# Interface chemistry of a minibinder against a cupin domain

The surface that the binder covered on its target, a cupin type-2 domain-containing protein from leotiomyceta, was made of β-strands and neighbouring loops. It presented phenylalanines, valines, prolines and histidines, and extended to the target's aromatic C-terminal tail. All structures and binding outcomes here were computed by a predictive model, and none was measured experimentally.

Target sequence: MTHPMSGVQGLPTFTRHITTHNADGIAIFETSDPAKSTPSNSSGAGSLAAEPTWSNFPTSAFGLGYATDHMPPDFNGNGDLATFNKYQEQHPGVVIKGGSVFRAVDMAPGATSPMHRTVSIDYGVILEGEIELELDSGEKRLLKRGDMFVQRGTMHKWKNPSESQPARLVVVQLESKELEVEGKGALKEEFRF

Starting binder, 63 residues: MEIKKLDLEKLEKNFKESREFLKANPGKIVEAKATHKSEKAAWQVDFFDKDGNKAEEQYFPAI

Folding the sequences together gives this model.
């Protein structure tokens, strides 16, 4: 079930802005003018451009920024916008095979993930607060606002170590090939609670 | 993904939400199982009482 706002309290609201093209190939904002967007998809376009939809959990929330079913995307016929609009009703998993997912992730004070691996490359930035990234080596880094992270299919755990302050990151995740480790085989999706 | 039986002591130790629930229900919960909810990018953890009834569900991010 998706929601119009993050269930994590104490973080600023934000909007999402999507660009597109008019019939003459001129760059415009998706739903930049309701009258201009009415002929094709005004209600859907307004929904797409303004605010993310959220998957809310007791101590975290995922805000959907965008999603594609394949890379490279094909903008002809606005198929990618239609695909994204469907995902707003039911959010995708962490990785869309062959595609991409762009998300905001909100974490309440004390929130934590399980230790887990996705078969993906993840590009992200801490936008608010601080979030601890722990790897299965036992190494930990406290990532602060503005810090970038790149996860190359690594087994990891996210934790908001603050007992009082919420945190937010944004991330883009793309499918990767499996990493082969001599003596172990391919490193696959895995989780540990 | 498949359903995985979880260790209640580890859940209580490692996750604030699980700890609060288990401490509020002492002796009542005998089993917990995780299911990957790919459509939510999350793990669903279901807690069961001794009669096999689901007493609670909690969600953890899969990011």
């Amino acid at each position: 079930m998706t929601h119009p706002m993050s269930g994590v309290q104490g973080l600023p609201t934000f909007t999402r802005h999507i660009t597109t093209h008019n019939a003459d190939g001129i760059a415009i904002f998706e739903t930049s003018d309701p009258a201009k967007s009415t002929p094709s998809n005004s209600s859907g376009a307004g929904s797409l451009a303004a605010e993310p939809t959220w998957s809310n959990f007791p101590t975290s929330a995922f805000g959907l920024g965008y999603a594609t079913d394949h890379m490279p995307p094909d903008f002809n016929g606005n198929g990618d916008l239609a695909t994204f609009n469907k995902y707003q009703e039911q959010h995708p998993g962490v990785v869309i095979k062959g595609g991409s997912v762009f998300r905001a992730v909100d974490m309440a004070p004390g929130a934590t993930s399980p230790m887990h691996r996705t078969v993906s490359i993840d590009y992200g930035v801490i936008l608010e607060g601080e979030i601890e990234l722990e790897l299965d080596s036992g190494e930990k880094r406290l990532l602060k606002r503005g810090d970038m992270f790149v996860q190359r299919g690594t087994m990891h755990k996210w934790k908001n170590p603050s007992e009082s302050q919420p945190a937010r990151l944004v991330v883009v995740q793309l499918e990767s090939k499996e990493l082969e480790v001599e003596g172990k085989g391919a490193l696959k999706e895995e989780f540990r609670f | 993904m498949e359903i995985k039986k979880l260790d209640l002591e580890k859940l209580e130790k490692n996750f604030k939400e699980s700890r609060e629930f288990l401490k509020a229900n002492p002796g009542k919960i005998v089993e917990a199982k995780a299911t990957h909810k790919s459509e939510k990018a999350a793990w669903q953890v279901d807690f069961f009482d001794k009669d096999g009834n689901k007493a609670e569900e909690q969600y953890f991010p899969a990011i």

Binder Lys4, Leu6, Leu11, Phe15, Ala34, Trp43, Val45 and Phe60 gathered around target Phe191 and Phe193 in the tail. The binder's third and fourth strands also covered target Phe57 and Phe62, while its C-terminal backbone hydrogen-bonded to target His116, His156 and Trp158. Each candidate was compared with the parent sequence, meaning the best design up to that point.

## The binder's central loop and C-terminus

The first candidate combined glutamate 39 to threonine with tyrosine 59 to leucine and was predicted to be neutral. Binder loop position 39 only grazed the target around His91 in either form. On the fourth strand, leucine rested against target Phe57 as tyrosine had, suggesting that this contact did not require a ring.

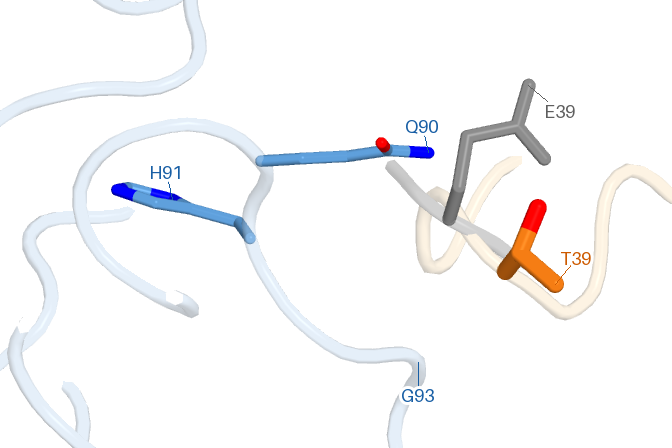
Glutamate 39 to threonine, with the old side chain in gray, the new one in orange, and target Gln90, His91 and Gly93 in blue. Here and below, any dashes link polar atoms that lie close in one sampled model; the description keeps to bonds found in a majority of the models.

Predicted affinity held steady with alanine 41 to asparagine plus isoleucine 63 to valine. On the third strand, binder Asn41 retained target Phe62 and Gly93 but not Val94. The shorter terminal valine still reached target Phe62 and Val105 and kept the backbone hydrogen bonds.

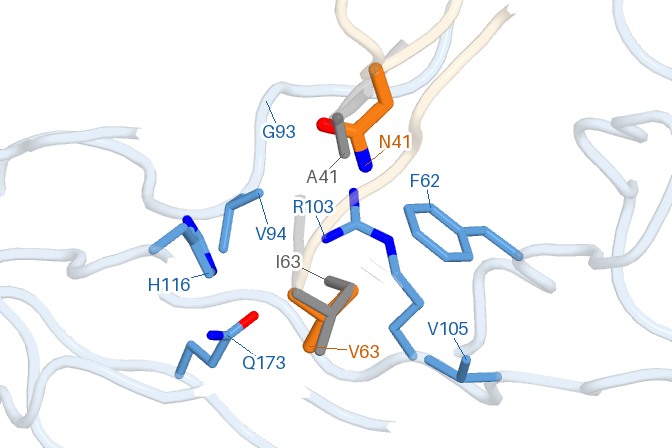
Isoleucine 63 to valine and alanine 41 to asparagine, with target Phe62, Gly93, Val94, Val105 and His116.

Alanine 62 to glycine was also predicted to be neutral. This binder residue bonded to target His116 through its backbone, which glycine could do equally. Binder Phe15 lost its contact with target Pro114 at no evident cost.

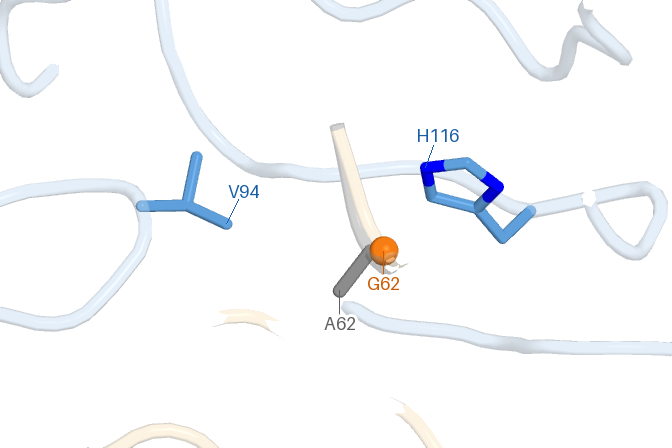
Alanine 62 to glycine, beside target Val94 and His116.

Pairing leucine 6 to valine with lysine 40 to methionine brought neither a predicted gain nor a loss. Both positions lay in binder loops. Valine preserved the contact with target Phe193, and methionine settled against target Phe57, which lysine had only brushed, but the added packing made no apparent difference.

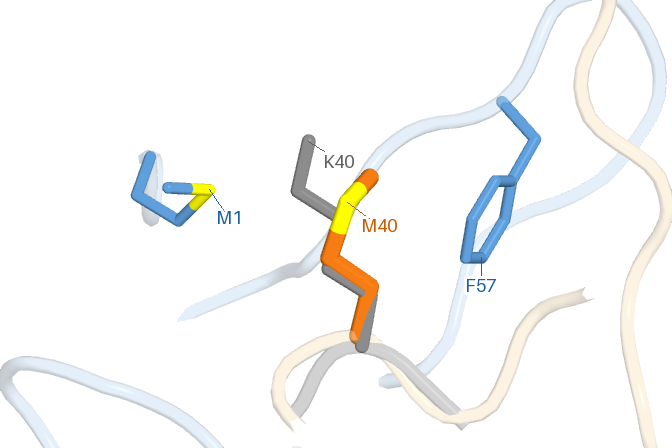
Lysine 40 to methionine, near target Met1 and Phe57.

## The binder's N-terminal region and the target's tail

A candidate carrying histidine 36 to arginine and alanine 41 to glycine was predicted to bind about as well as the parent sequence. On the second strand, binder Arg36 formed a salt bridge with target Glu189, which histidine had scarcely reached. Glycine gave up most of alanine's packing against target Phe62, Gly93 and Val94, and contacts around the tail shifted. The edits may have offset each other, or both may have mattered little.

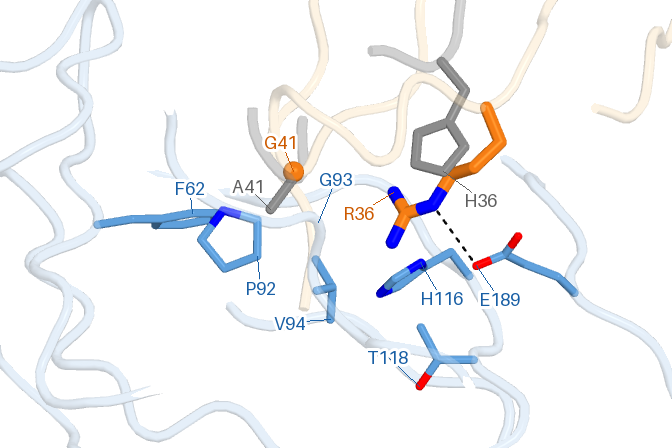
Alanine 41 to glycine and histidine 36 to arginine, with target Phe62, Gly93, Val94 and Glu189.

Leucine 6 to asparagine left predicted affinity essentially unchanged. The polar side chain let go of target Phe193, as did binder Phe15 and Trp43, and binder Lys4 lost its hydrogen bond to the backbone of target Phe191. In possible compensation, binder Asp7 and Lys10 met target Phe193, and binder His36 bonded to target Glu189.

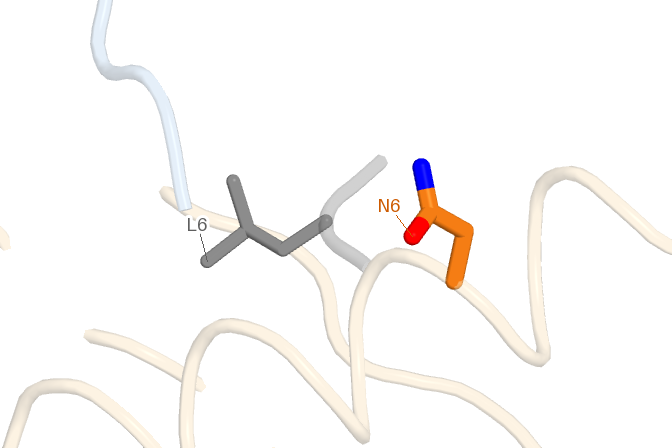
Leucine 6 to asparagine, with the old binder laid onto the new pose and no target residue close enough to draw.

Methionine 1 to alanine was predicted to be neutral. Neither residue at the binder's N-terminus made a lasting contact with the target.

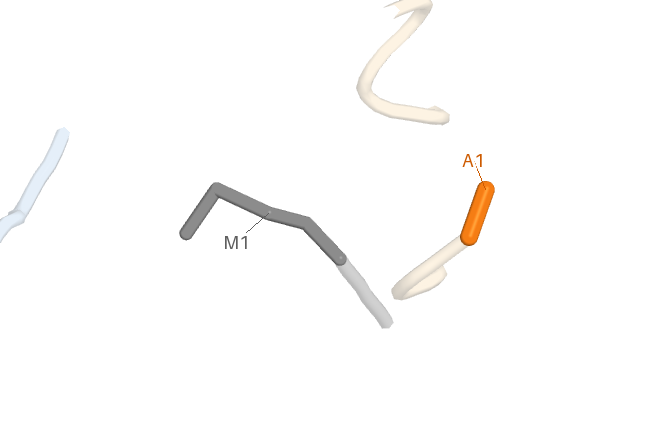
Methionine 1 to alanine, with the old binder superimposed on the new pose and no target residue within drawing range.

Combining leucine 6 to aspartate with lysine 40 to glutamine made no appreciable difference to predicted affinity. Like asparagine, aspartate left target Phe193, binder Asp7 and Lys10 moved against that ring, and binder Lys4 lost its hydrogen bond. Glutamine only skimmed target Phe57. The packing around the tail thus seemed able to rearrange even when position 6 was charged.

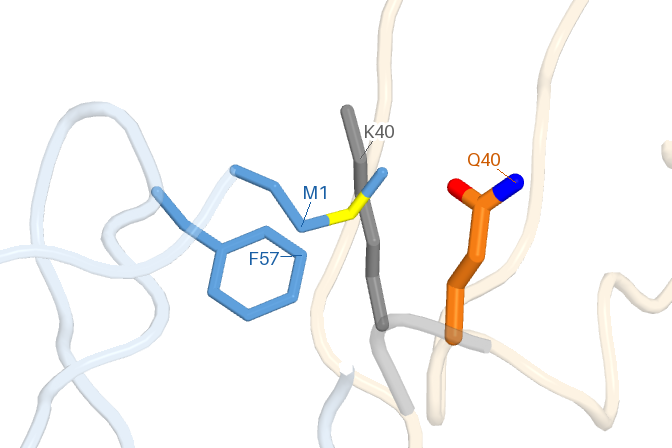
Lysine 40 to glutamine, near target Met1 and Phe57.

With lysine 4 to arginine and isoleucine 63 to valine, predicted affinity again stayed level. On the first strand, arginine reproduced lysine's packing against target Phe191 and its hydrogen bond to that residue's backbone, as might be expected of another long, basic side chain. Valine once more preserved the terminal contacts.

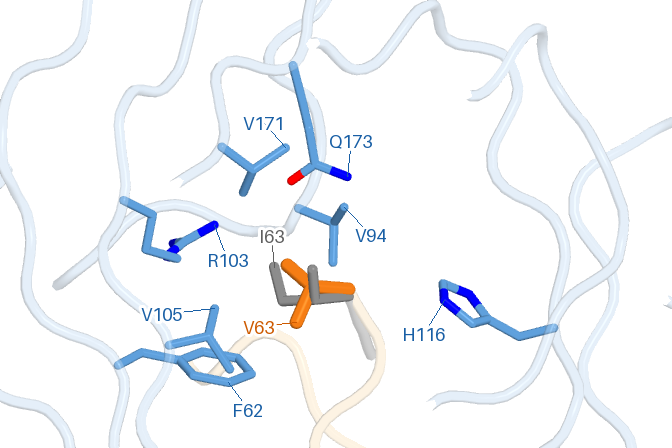
Isoleucine 63 to valine, among target Phe62, Arg103, Val105 and His116.

Leucine 6 to phenylalanine was predicted to be neutral. The ring added target Phe191 to the existing contact with Phe193, and binder His36 bonded to target Glu189. Aliphatic, polar, charged and aromatic residues had now fared alike at binder position 6, and the starting design remained the parent sequence.

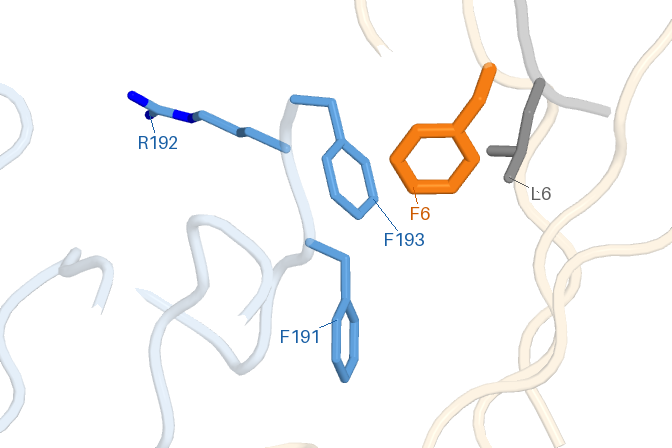
Leucine 6 to phenylalanine, beside target Phe191, Arg192 and Phe193.

## The binder's third and fourth strands

Glutamate 17 to histidine together with tryptophan 43 to tyrosine produced a large predicted gain. In the binder's second helix, position 17 shifted its contact from target Pro58 to Thr59. On the third strand, tyrosine kept tryptophan's contacts with target Phe191 and Phe193 and added Pro114 and His116. The smaller ring may have fitted better between the tail and these residues, although the contributions of the two edits were not separated. Both were carried forward.

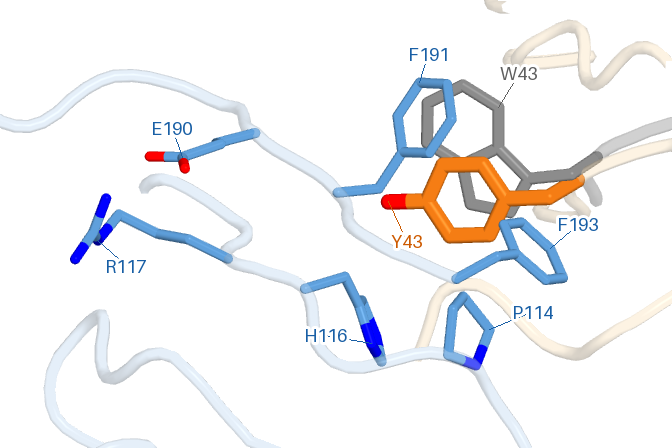
Tryptophan 43 to tyrosine, among target Pro114, His116, Phe191 and Phe193.

After alanine 42 to valine, predicted affinity rose further. Alanine had touched only target Phe57, whereas valine reached both Phe57 and Phe62, and binder Tyr59 gained a contact with target Pro58. Branched, nonpolar and well suited to a strand, valine probably filled the space by the two rings more completely. The edit joined the parent sequence.

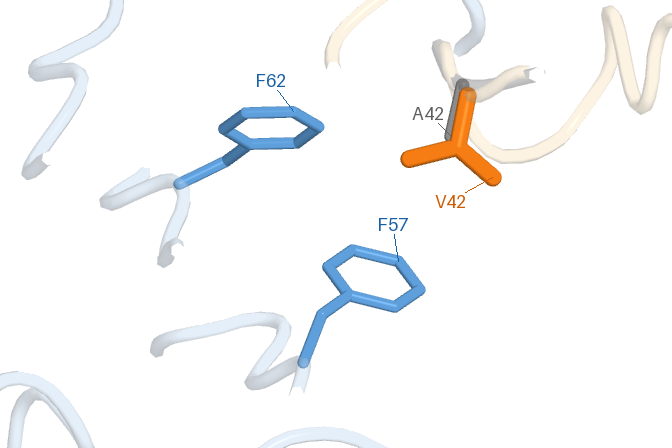
Alanine 42 to valine, with target Phe57 and Phe62.

The candidate with alanine 41 to asparagine and phenylalanine 60 to leucine was predicted to bind worse. Asparagine exchanged packing against target Val94 for hydrogen bonds to the backbone of target Pro92 and Val94. On the fourth strand, leucine kept target Phe193 and added Ser113 and Pro114. Elsewhere, binder Tyr43 gained a hydrogen bond to target His116 while binder Ala62 lost its own, and binder Ala34 left target Phe191. These mixed changes did not clearly explain the loss. The earlier tolerance of Asn41 cast suspicion on the leucine, but that result came from a different background. Neither edit was kept.

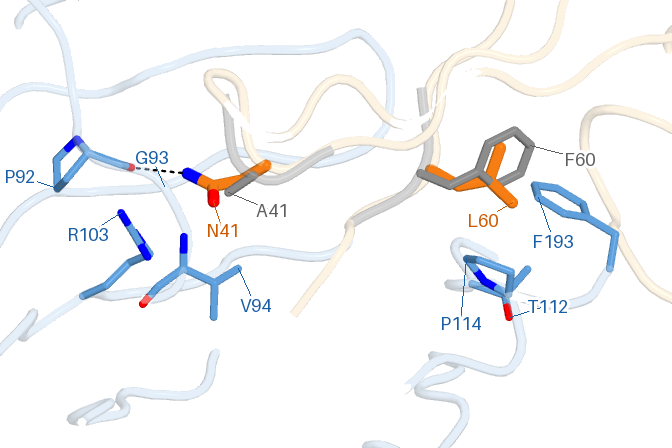
Alanine 41 to asparagine and phenylalanine 60 to leucine, with target Pro92, Val94, Pro114 and Phe193.

Tyrosine 43 to leucine caused a large predicted loss and was not retained. Leucine still touched target Pro114, Phe191 and Phe193 but no longer His116, and binder Lys4 lost its hydrogen bond to the tail. Tryptophan had also lacked the His116 contact, which suggested that tyrosine's value lay in spanning from that histidine to the tail.

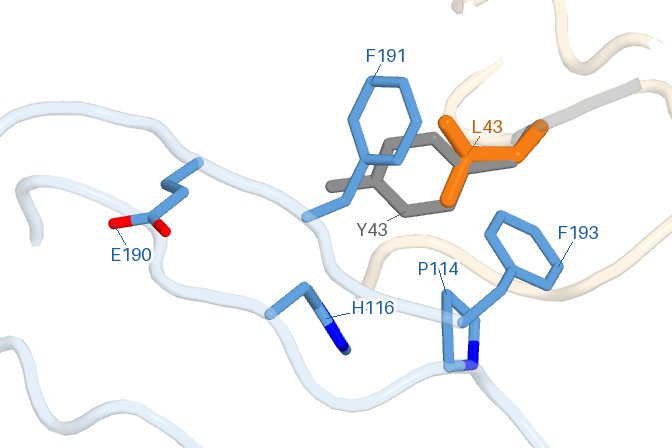
Tyrosine 43 to leucine, among target Pro114, His116, Phe191 and Phe193.

When glutamate 2 to phenylalanine was combined with proline 61 to phenylalanine, predicted affinity fell. Binder position 2, on the first strand, lost its contact with target Phe191. At position 61, the ring kept proline's contacts with target Phe62 and Ser113 and added Val105, Met107, Thr112 and Trp158, while binder Phe15 parted from target Lys157. Crowding, the loss of proline's rigidity or the missing tail contact might have outweighed the extra packing. The parent sequence was kept.

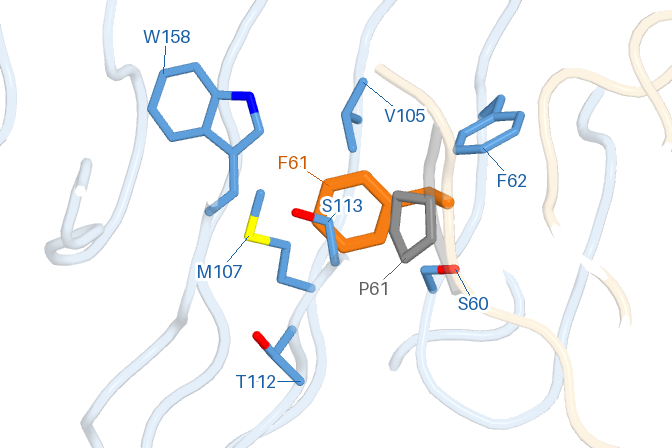
Proline 61 to phenylalanine, with target Phe62, Val105, Met107, Ser113 and Trp158.

Lysine 40 to glutamate was predicted to be neutral and was not adopted. Both side chains made only glancing contact with target Phe57 and Phe62, so the charge of this binder loop residue probably mattered little.

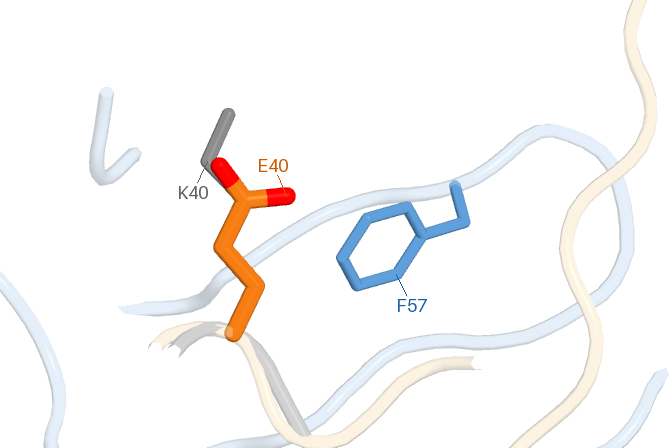
Lysine 40 to glutamate, near target Phe57.

## The interface as a whole

The best design carried glutamate 17 to histidine, alanine 42 to valine and tryptophan 43 to tyrosine. It was predicted to bind far better than the starting design, and its interface was modelled with confidence.

Final sequence: MEIKKLDLEKLEKNFKHSREFLKANPGKIVEAKATHKSEKAVYQVDFFDKDGNKAEEQYFPAI

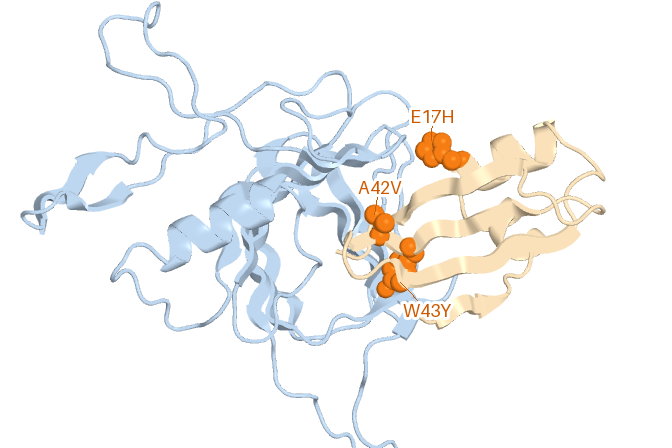
The whole final complex, with the target in pale blue, the binder in pale orange and the side chains that differ from the start as orange spheres.

The predictions favored a binder whose third strand engaged both aromatic patches of the target: tyrosine at position 43 to link Pro114 and His116 with Phe191 and Phe193, and valine at position 42 to cover Phe57 and Phe62. Binder His17 accompanied the large gain but was never tested alone. Around this core, the best model kept nonpolar binder residues 11, 15, 34, 45 and 60 against target Phe193. Binder positions 62 and 63 supplied backbone hydrogen bonds and accepted slightly smaller side chains.

Binder positions 6 and 40 tolerated widely different chemistry, and extra packing there brought no predicted benefit. The predictions argued most strongly against leucine at position 43. They also favored keeping binder Phe60 and Pro61, though less certainly, since each was replaced only alongside another edit.